The starting design was an 83-residue minibinder that laid two helices along a largely helical ESAT-6-like protein from Clostridia.

Target sequence: MKFRINYSKVMSQADEISDQASQLASQIQKLQQMEQDCRSIWKGEAAEAFLAKLVALRSEMSQTRSQMSTLANTIRTCAKRIQREDEEAAEKAASLAASLGASLGR

Starting binder sequence: MIEELIKLAKEIIKSAKKTIKKIKETKKDYKELVKESAKISSEKEAKRKIKEYRKFKKFANEIIARLEVINKKLREFIETLES

In silico complex, binder last:
């Protein structure tokens, strides 16, 4: 028997993190559009200082989005490996039980 | 424009909080998965699974910290825009 619920829950959580990364990517695009709009309207040193901070923030958000995607992929890979290793352990236990049953019964 | 930027900043803060909660829940559930699997693993396999969890935990914590910084900067933007 396998603990299927535990693997499935972790895989679902990875999918949810991926969904949040996609939402952040959409929000980054909205910020980029607002930056472009602001550059067409605002001039001067104060405007440039504000836009530089916004660009820096957007850059941090982009890095975070990439890390979230990597996190989701990592947990998928690790959970699948653990599931396979647990299946192998279950196969070894079943083989041992079959061998013991054969020795005891016949 | 200003009002739209404030609205977007608030939406990003809300999304970041939701993401932080999900990452924390995932760390907890992954820890439990590793504990359960380690019980039926060889000593070598169990140590590897624990080491992989520790790397995941460290990386997850780094992402949480970055999201908190993003939220702090967004709150500062909102204060500036509302002043």
């Amino acid at each position: 028997m396998k603990f299927r619920i535990n693997y499935s829950k972790v895989m679902s959580q990875a999918d949810e993190i991926s969904d949040q990364a996609s939402q952040l990517a959409s929000q980054i695009q909205k910020l980029q559009q607002m930056e472009q709009d602001c550059r067409s309207i605002w001039k001067g040193e104060a405007a440039e200082a504000f836009l530089a901070k916004l660009v820096a923030l957007r850059s941090e958000m982009s890095q975070t989005r990439s890390q979230m995607s990597t996190l989701a992929n990592t947990i998928r890979t690790c959970a699948k490996r653990i599931q396979r290793e647990d299946e192998e352990a279950a196969e070894k236990a079943a083989s041992l039980a079959a061998s013991l049953g054969a020795s005891l019964g016949r | 424009m200003i009002e739209e930027l404030i609205k977007l900043a608030k939406e990003i803060i809300k999304s970041a909080k939701k993401t932080i909660k999900k990452i924390k829940e995932t760390k907890k559930d992954y820890k439990e998965l590793v504990k359960e699997s380690a019980k039926i693993s060889s000593e070598k396999e169990a140590k590897r699974k624990i080491k992989e969890y520790r790397k995941f935990k460290k990386f997850a914590n780094e992402i949480i910290a970055r999201l908190e910084v993003i939220n702090k900067k967004l709150r500062e933007f909102i204060e500036t825009l509302e002043s």

The binder's first helix ran from the target's Met34 toward its N-terminal residues, and the second ran back from target Asp86 to Phe50. Hydrophobic contacts lined the interface, flanked by hydrogen bonds and salt bridges. All structures and binding outcomes were computed predictions, and none was measured. Each variant was built on the running best and compared with it.

The first mutation was Tyr30→Arg, at a first-helix residue that packed against target Ile75. The variant was predicted to bind the target worse and was dropped. No reliable bound arrangement emerged, so the arginine's contacts could not be assigned. A charge was probably a poor fit beside the nonpolar isoleucine.

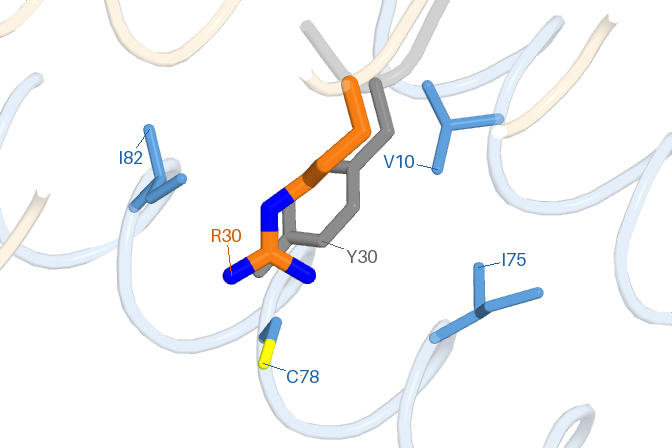
Tyr30→Arg near target Val10, Ile75, Cys78 and Ile82, with the old side chain in gray, the new one in orange and target residues in blue. Here and below, any dashes link polar atoms that lie close in one sampled model; the text goes by what most predictions agree on, which may be fewer bonds.

Ile63→Arg replaced a second-helix residue that rested on target Gln67, Met68 and Leu71. With this mutation, the binder was predicted to bind less readily, and the starting design remained the running best. Its placement on the target was again uncertain. The likely cause was a long, charged side chain in the hydrophobic middle of the interface, where burying it would be costly.

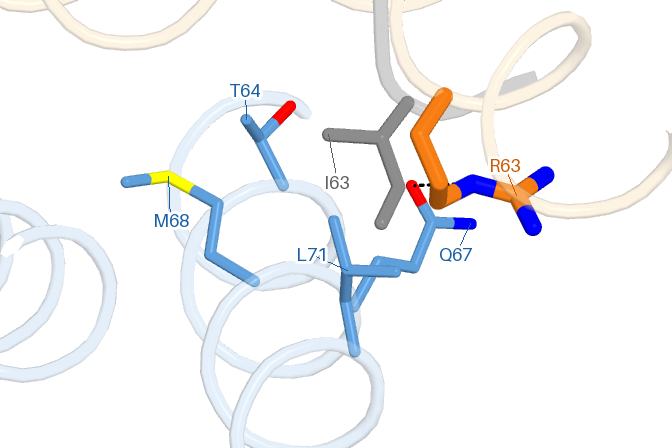
Ile63→Arg beside target Thr64, Gln67, Met68 and Leu71.

Lys22→Asn and Thr80→Val were introduced together. Lys22, in the first helix, had packed on target Glu16 and formed a salt bridge with it, while Thr80, near the binder's C-terminus, had no consistent target contact. The pair greatly strengthened the modeled interface and became the running best. Asn22 only grazed target Glu16 and Gln20, Val80 found no lasting partner, and binder Thr19 lost its hydrogen bond to target Gln20. These contacts did not explain the gain, and neither mutation could be credited alone.

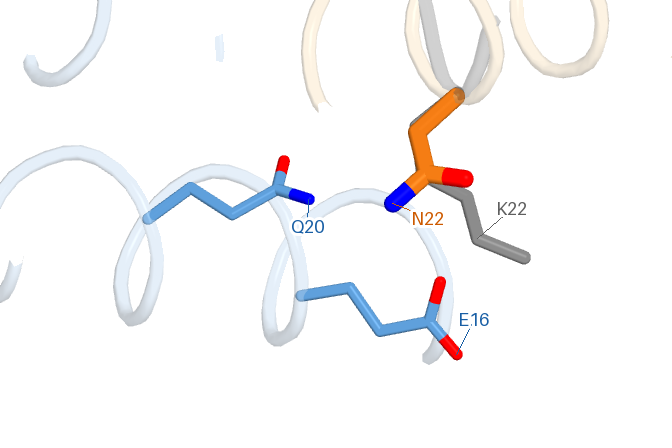
Lys22→Asn with target Glu16 and Gln20.

Leu8→Ile and Glu11→Lys both altered the first helix. Leu8 had packed against target Lys30, Leu31 and Met34, whereas Glu11 just brushed target Gln27. Predicted affinity was reduced, and the pair was discarded. Ile8 retained only Leu31, and Lys11 packed on Gln27 but lay close to the positive Lys30. Despite some contacts gained elsewhere, binder Ser15 also lost its hydrogen bonds to target Gln23 and Gln27. Poorer packing by the β-branched isoleucine, charge repulsion or both may have been responsible.

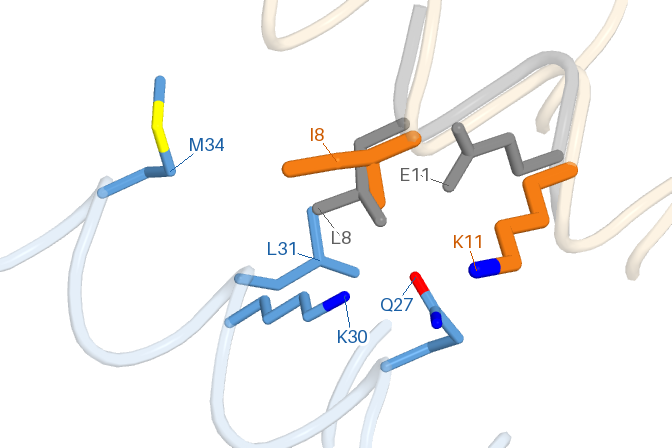
Leu8→Ile and Glu11→Lys facing target Gln27, Lys30, Leu31 and Met34.

Phe77→Leu reduced the size of a second-helix residue that touched target Phe50 and Leu54 in the running best. The variant was predicted to bind about as well and was not adopted. Leu77 kept only the Phe50 contact, while binder Leu8 and Thr19 gained contacts with target Gln27 and Gln20, respectively. An aromatic ring seemed unnecessary here.

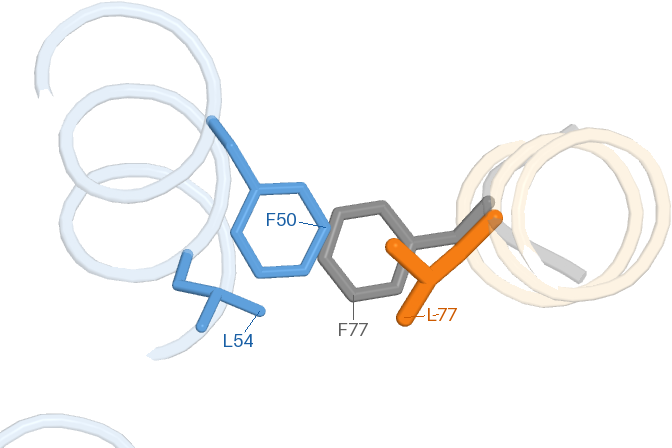
Phe77→Leu next to target Phe50 and Leu54.

Phe59→Met changed a second-helix residue lying against target Gln67, Thr70 and Leu71. The resulting binder was predicted to bind more readily and became the running best. Met59 packed on target Leu71 and Thr74, and binder Glu52 gained contact with target Cys78. The flexible methionine may have followed the target helix more closely than the rigid ring while keeping the site nonpolar.

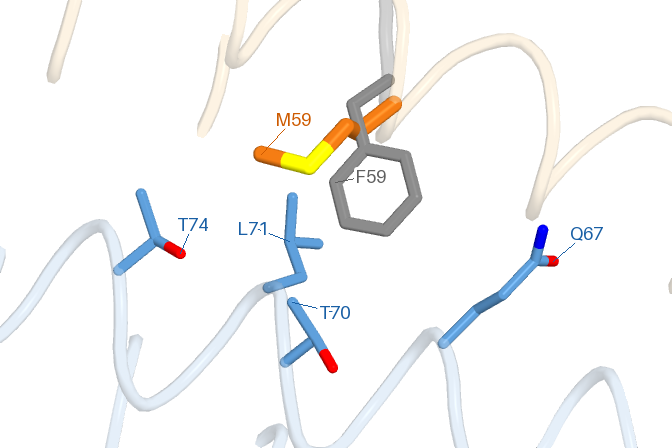
Phe59→Met alongside target Gln67, Thr70, Leu71 and Thr74.

Leu5→Arg was paired with Asp29→Glu, both in the first helix. Leu5 had packed on target Met34 and Phe50. Asp29 had lain against target Lys9 and Gln13, forming a salt bridge with the former and a hydrogen bond with the latter. The mutations weakened the computed interface and were not kept. Arg5 touched Met34 but not Phe50, and neighboring binder residues Met1 and Leu8 also lost contacts. Glu29 preserved the salt bridge without the hydrogen bond. Charge on the hydrophobic patch was a plausible cause, although the longer acid may also have contributed.

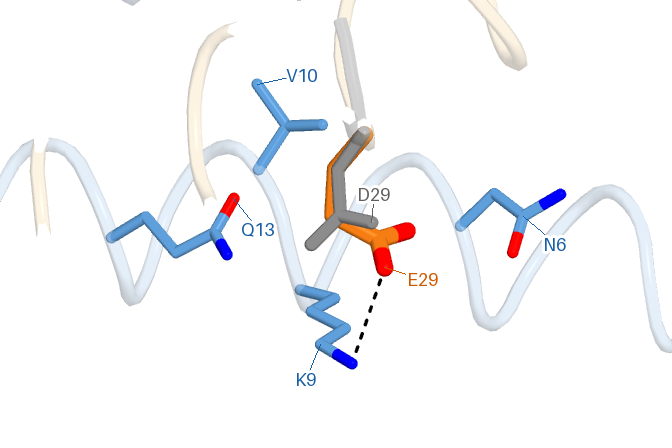
Asp29→Glu with target Asn6, Lys9, Val10 and Gln13.

Phe56→Ile replaced a second-helix ring that packed on target Leu71 and Ile75. Predicted affinity improved, and the variant became the running best. Ile56 contacted target Thr74 and Ile75, binder Met59 shifted from target Thr74 to Thr70, and binder Tyr30 gained target Val10. The smaller hydrophobic side chain probably let its neighbors settle more favorably against the target.

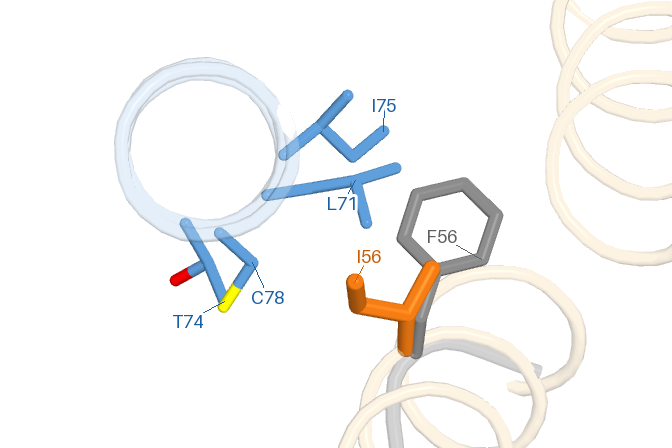
Phe56→Ile facing target Leu71, Thr74, Ile75 and Cys78.

Tyr30→Asn and Lys49→Glu changed one residue in each helix. Tyr30 had packed on target Val10 and Ile75, while Lys49 had touched target Ile82 and formed salt bridges with Glu85 and Asp86. The variant was predicted to bind about as well, leaving the running best in place. Asn30 made only marginal contact with the tyrosine's partners, and Glu49 still touched Ile82 but sat near the like-charged Glu85. New packing of binder Leu33 on target Ala79 and binder Ser37 on target Ile82 may have offset the losses. Neither the ring nor these salt bridges appeared essential.

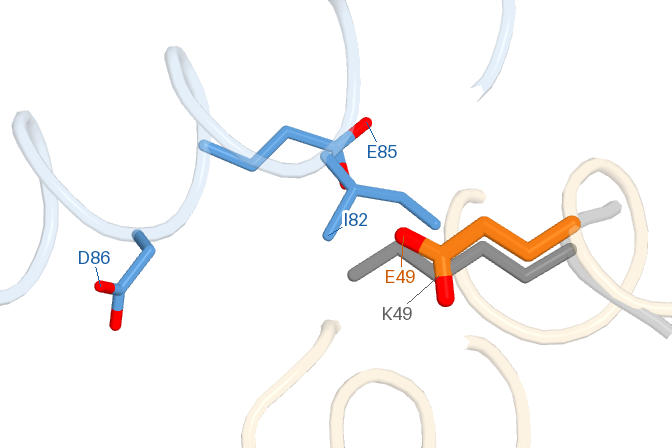
Lys49→Glu near target Ile82, Glu85 and Asp86.

Tyr30→Asp was combined with Arg48→Asn. The tyrosine had rested on target Val10 and Ile75, and Arg48, in the second helix, had formed a salt bridge with target Glu85 while lying near the positive Arg81. This binder was predicted to bind far less readily and was rejected. It docked differently, with Asp30 against target Phe50 and Asn48 just reaching target Ile41. Position 30 had now fared badly with either charge but tolerated neutral asparagine, suggesting that its nonpolar surroundings disfavored charge. The loss of Arg48 could also have contributed.

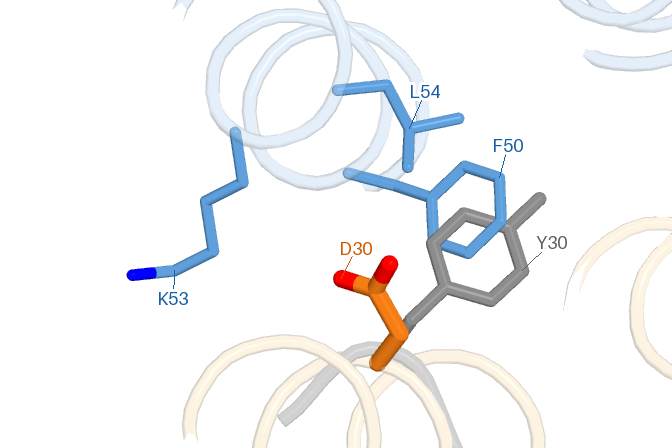
Tyr30→Asp near target Phe50, Lys53 and Leu54, with the previous binder superimposed on the new pose.

Glu36→Thr shortened a first-helix residue that touched Ile5 in the target's N-terminal loop. The mutation left the modeled interface about as strong and was not retained. Thr36 had no persistent target contact, and binder Tyr30 lost target Val10. The glutamate's contact with the loop probably added little.

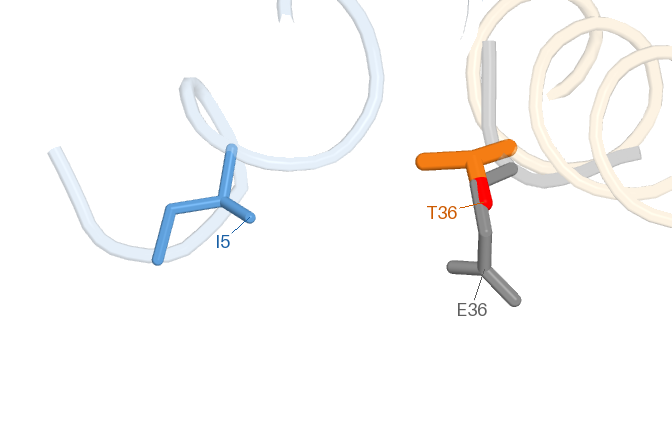
Glu36→Thr beside target Ile5.

Lys49→Trp replaced the lysine that packed on target Ile82 and paired with target Glu85 and Asp86. Predicted affinity was essentially unchanged, so the running best stood. Trp49 lay across target Arg81, Ile82 and Glu85, but the lysine's salt bridges disappeared, as did that between binder Arg48 and target Glu85. Broader packing may have compensated, though the earlier result with glutamate suggested that this position was simply permissive.

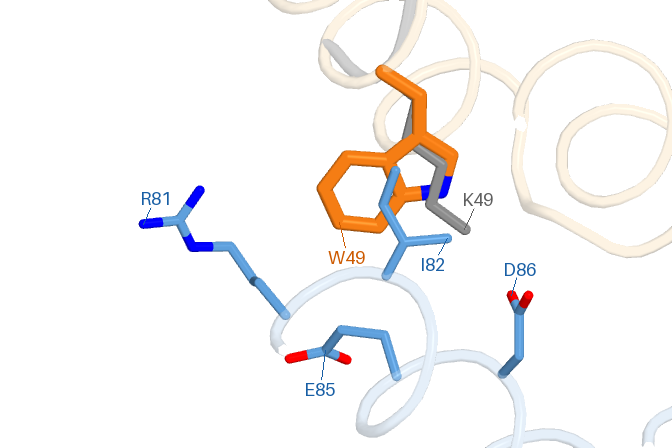
Lys49→Trp with target Arg81, Ile82, Glu85 and Asp86.

Phe77→Leu was tested again in the updated running best, where the ring contacted target Phe50, Lys53, Leu54 and Leu57. The variant was predicted to bind about as well and was again set aside. Leu77 kept Phe50 and Leu54, while binder Leu8 and Ile70 gained target Gln27 and Thr64, respectively. In both backgrounds, a leucine reaching Phe50 seemed sufficient.

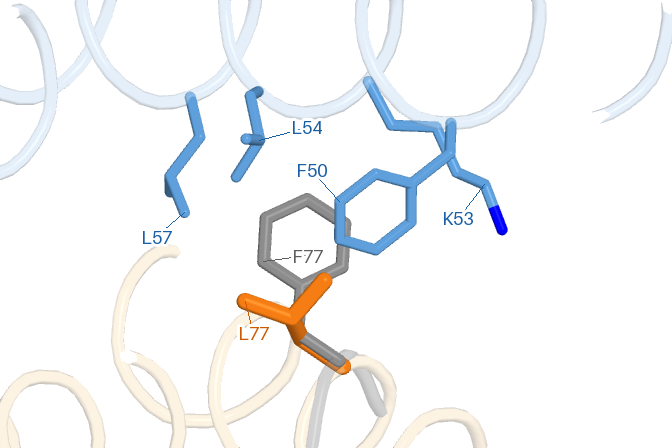
Phe77→Leu against target Phe50, Lys53, Leu54 and Leu57.

Ile23→Leu and Glu52→Asp were made together. Ile23, in the first helix, had packed on target Ile17 and Leu71, and Glu52, in the second, had touched target Cys78 and formed a salt bridge with Arg81. The binder was predicted to bind much as before, and the pair was not carried forward. Leu23 kept only Ile17, whereas Asp52 preserved the glutamate's interactions. Retaining hydrophobicity at one site and negative charge at the other probably limited the effect.

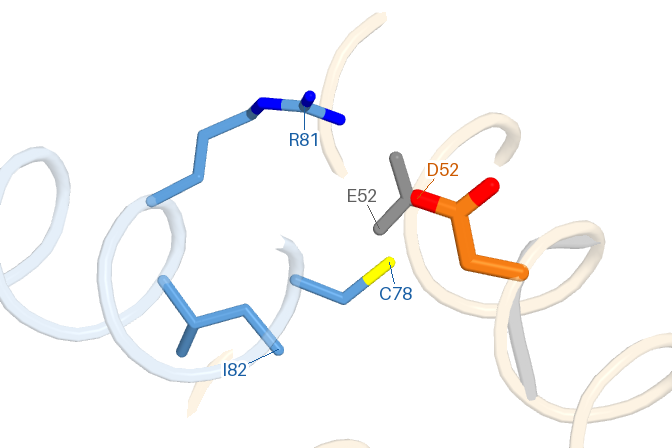
Glu52→Asp near target Cys78, Arg81 and Ile82.

Ile12→Thr put a smaller, more polar residue where the first helix packed on target Gln27, Leu31 and Met61. The computed interface remained about as strong, and the running best was unchanged. Thr12 touched only Gln27. New contacts from binder Leu8 to target Gln27 and binder Ile70 to target Thr64 may have balanced the lost hydrophobic packing.

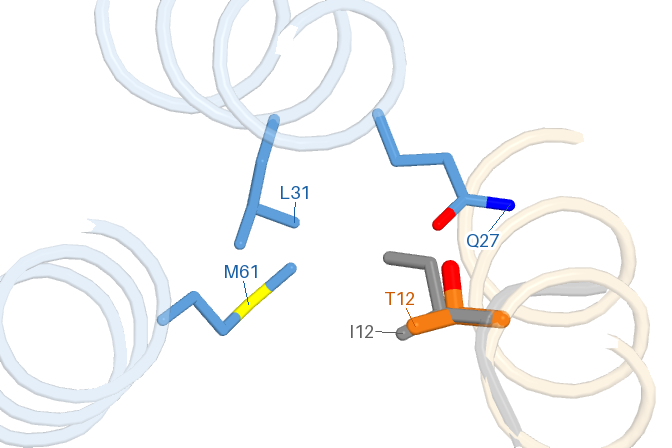
Ile12→Thr facing target Gln27, Leu31 and Met61.

Thr19→Tyr enlarged a first-helix residue that rested on target Gln20 and Met68. Predicted affinity stayed about the same, and the mutation was not adopted. Tyr19 kept those contacts, reached target Gln23 and Leu24, and hydrogen-bonded to Gln27. However, binder Ile23 lost target Leu71 and binder Tyr30 lost target Val10, so the ring may have gained its contacts at the expense of packing further along the helix.

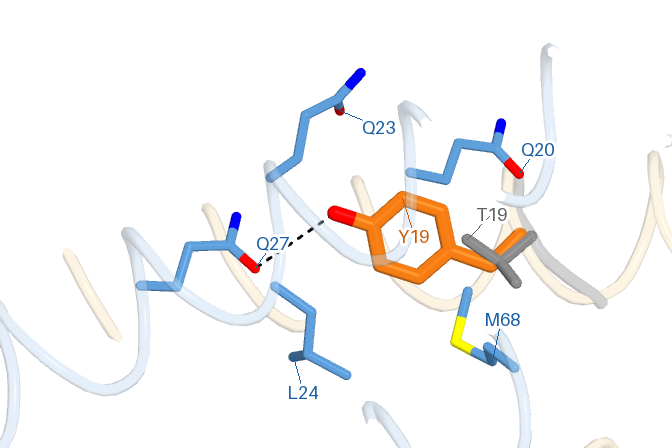
Thr19→Tyr among target Gln20, Gln23, Leu24, Gln27 and Met68.

Lys18→Glu reversed the charge of a first-helix residue that only skimmed target Gln20. The variant was predicted to bind about as well and was not kept. Glu18 was equally distant from the interface, which probably explained why its charge mattered little.

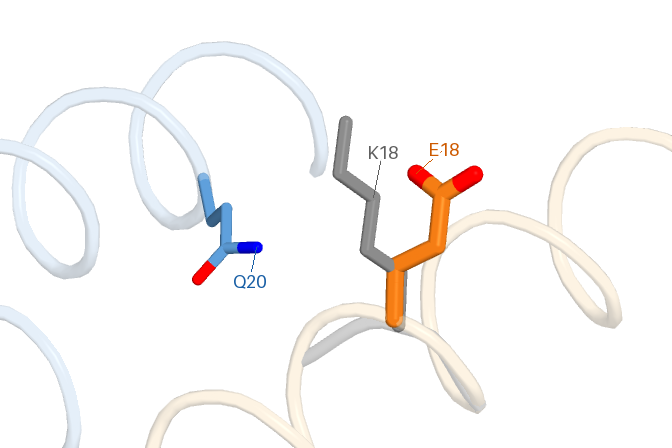
Lys18→Glu next to target Gln20.

The best design overall carried Lys22→Asn, Thr80→Val, Phe59→Met and Phe56→Ile. It was predicted to bind far better than the starting design, with a confidently modeled interface.

Final binder sequence: MIEELIKLAKEIIKSAKKTIKNIKETKKDYKELVKESAKISSEKEAKRKIKEYRKIKKMANEIIARLEVINKKLREFIEVLES

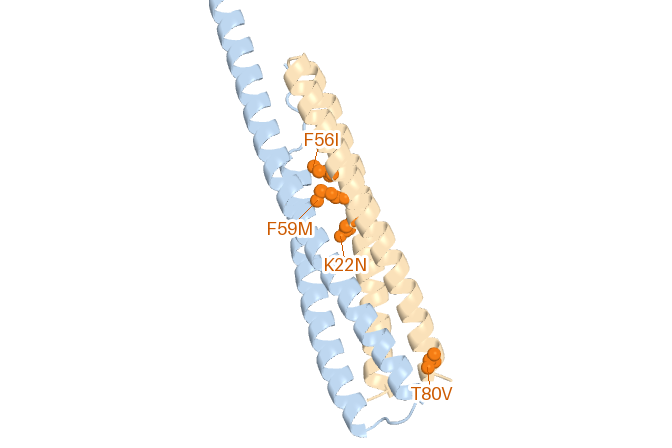
The final complex, with the target in pale blue, the binder in pale orange and the side chains that differ from the start as orange spheres.

Overall, the predictions favored a continuous hydrophobic face on the binder. At its center, binder Ile56, Met59 and Ile63 covered the target stretch from Gln67 to Ile75, and non-aromatic hydrophobic residues did better than phenylalanine at positions 56 and 59. At one end, binder Leu5, Leu8 and either phenylalanine or leucine at 77 covered the patch formed by target Leu31, Met34 and Phe50. Toward the other, binder position 30 suited a neutral residue near target Val10 and Ile75.

Around this face, the favored design retained binder Ser15 against target Gln23 and Gln27, Asp29 against target Lys9 and Gln13, Arg48 near target Glu85, and an acid at 52 opposite target Arg81, although their individual contributions were not established. Asn22 and Val80 were favored as a pair, while binder positions 12, 18, 19, 36 and 49 tolerated the substitutions tried without benefit. The predictions argued most clearly against charge at binder positions 30 and 63 and, less certainly, against arginine at 5, isoleucine at 8 or lysine at 11.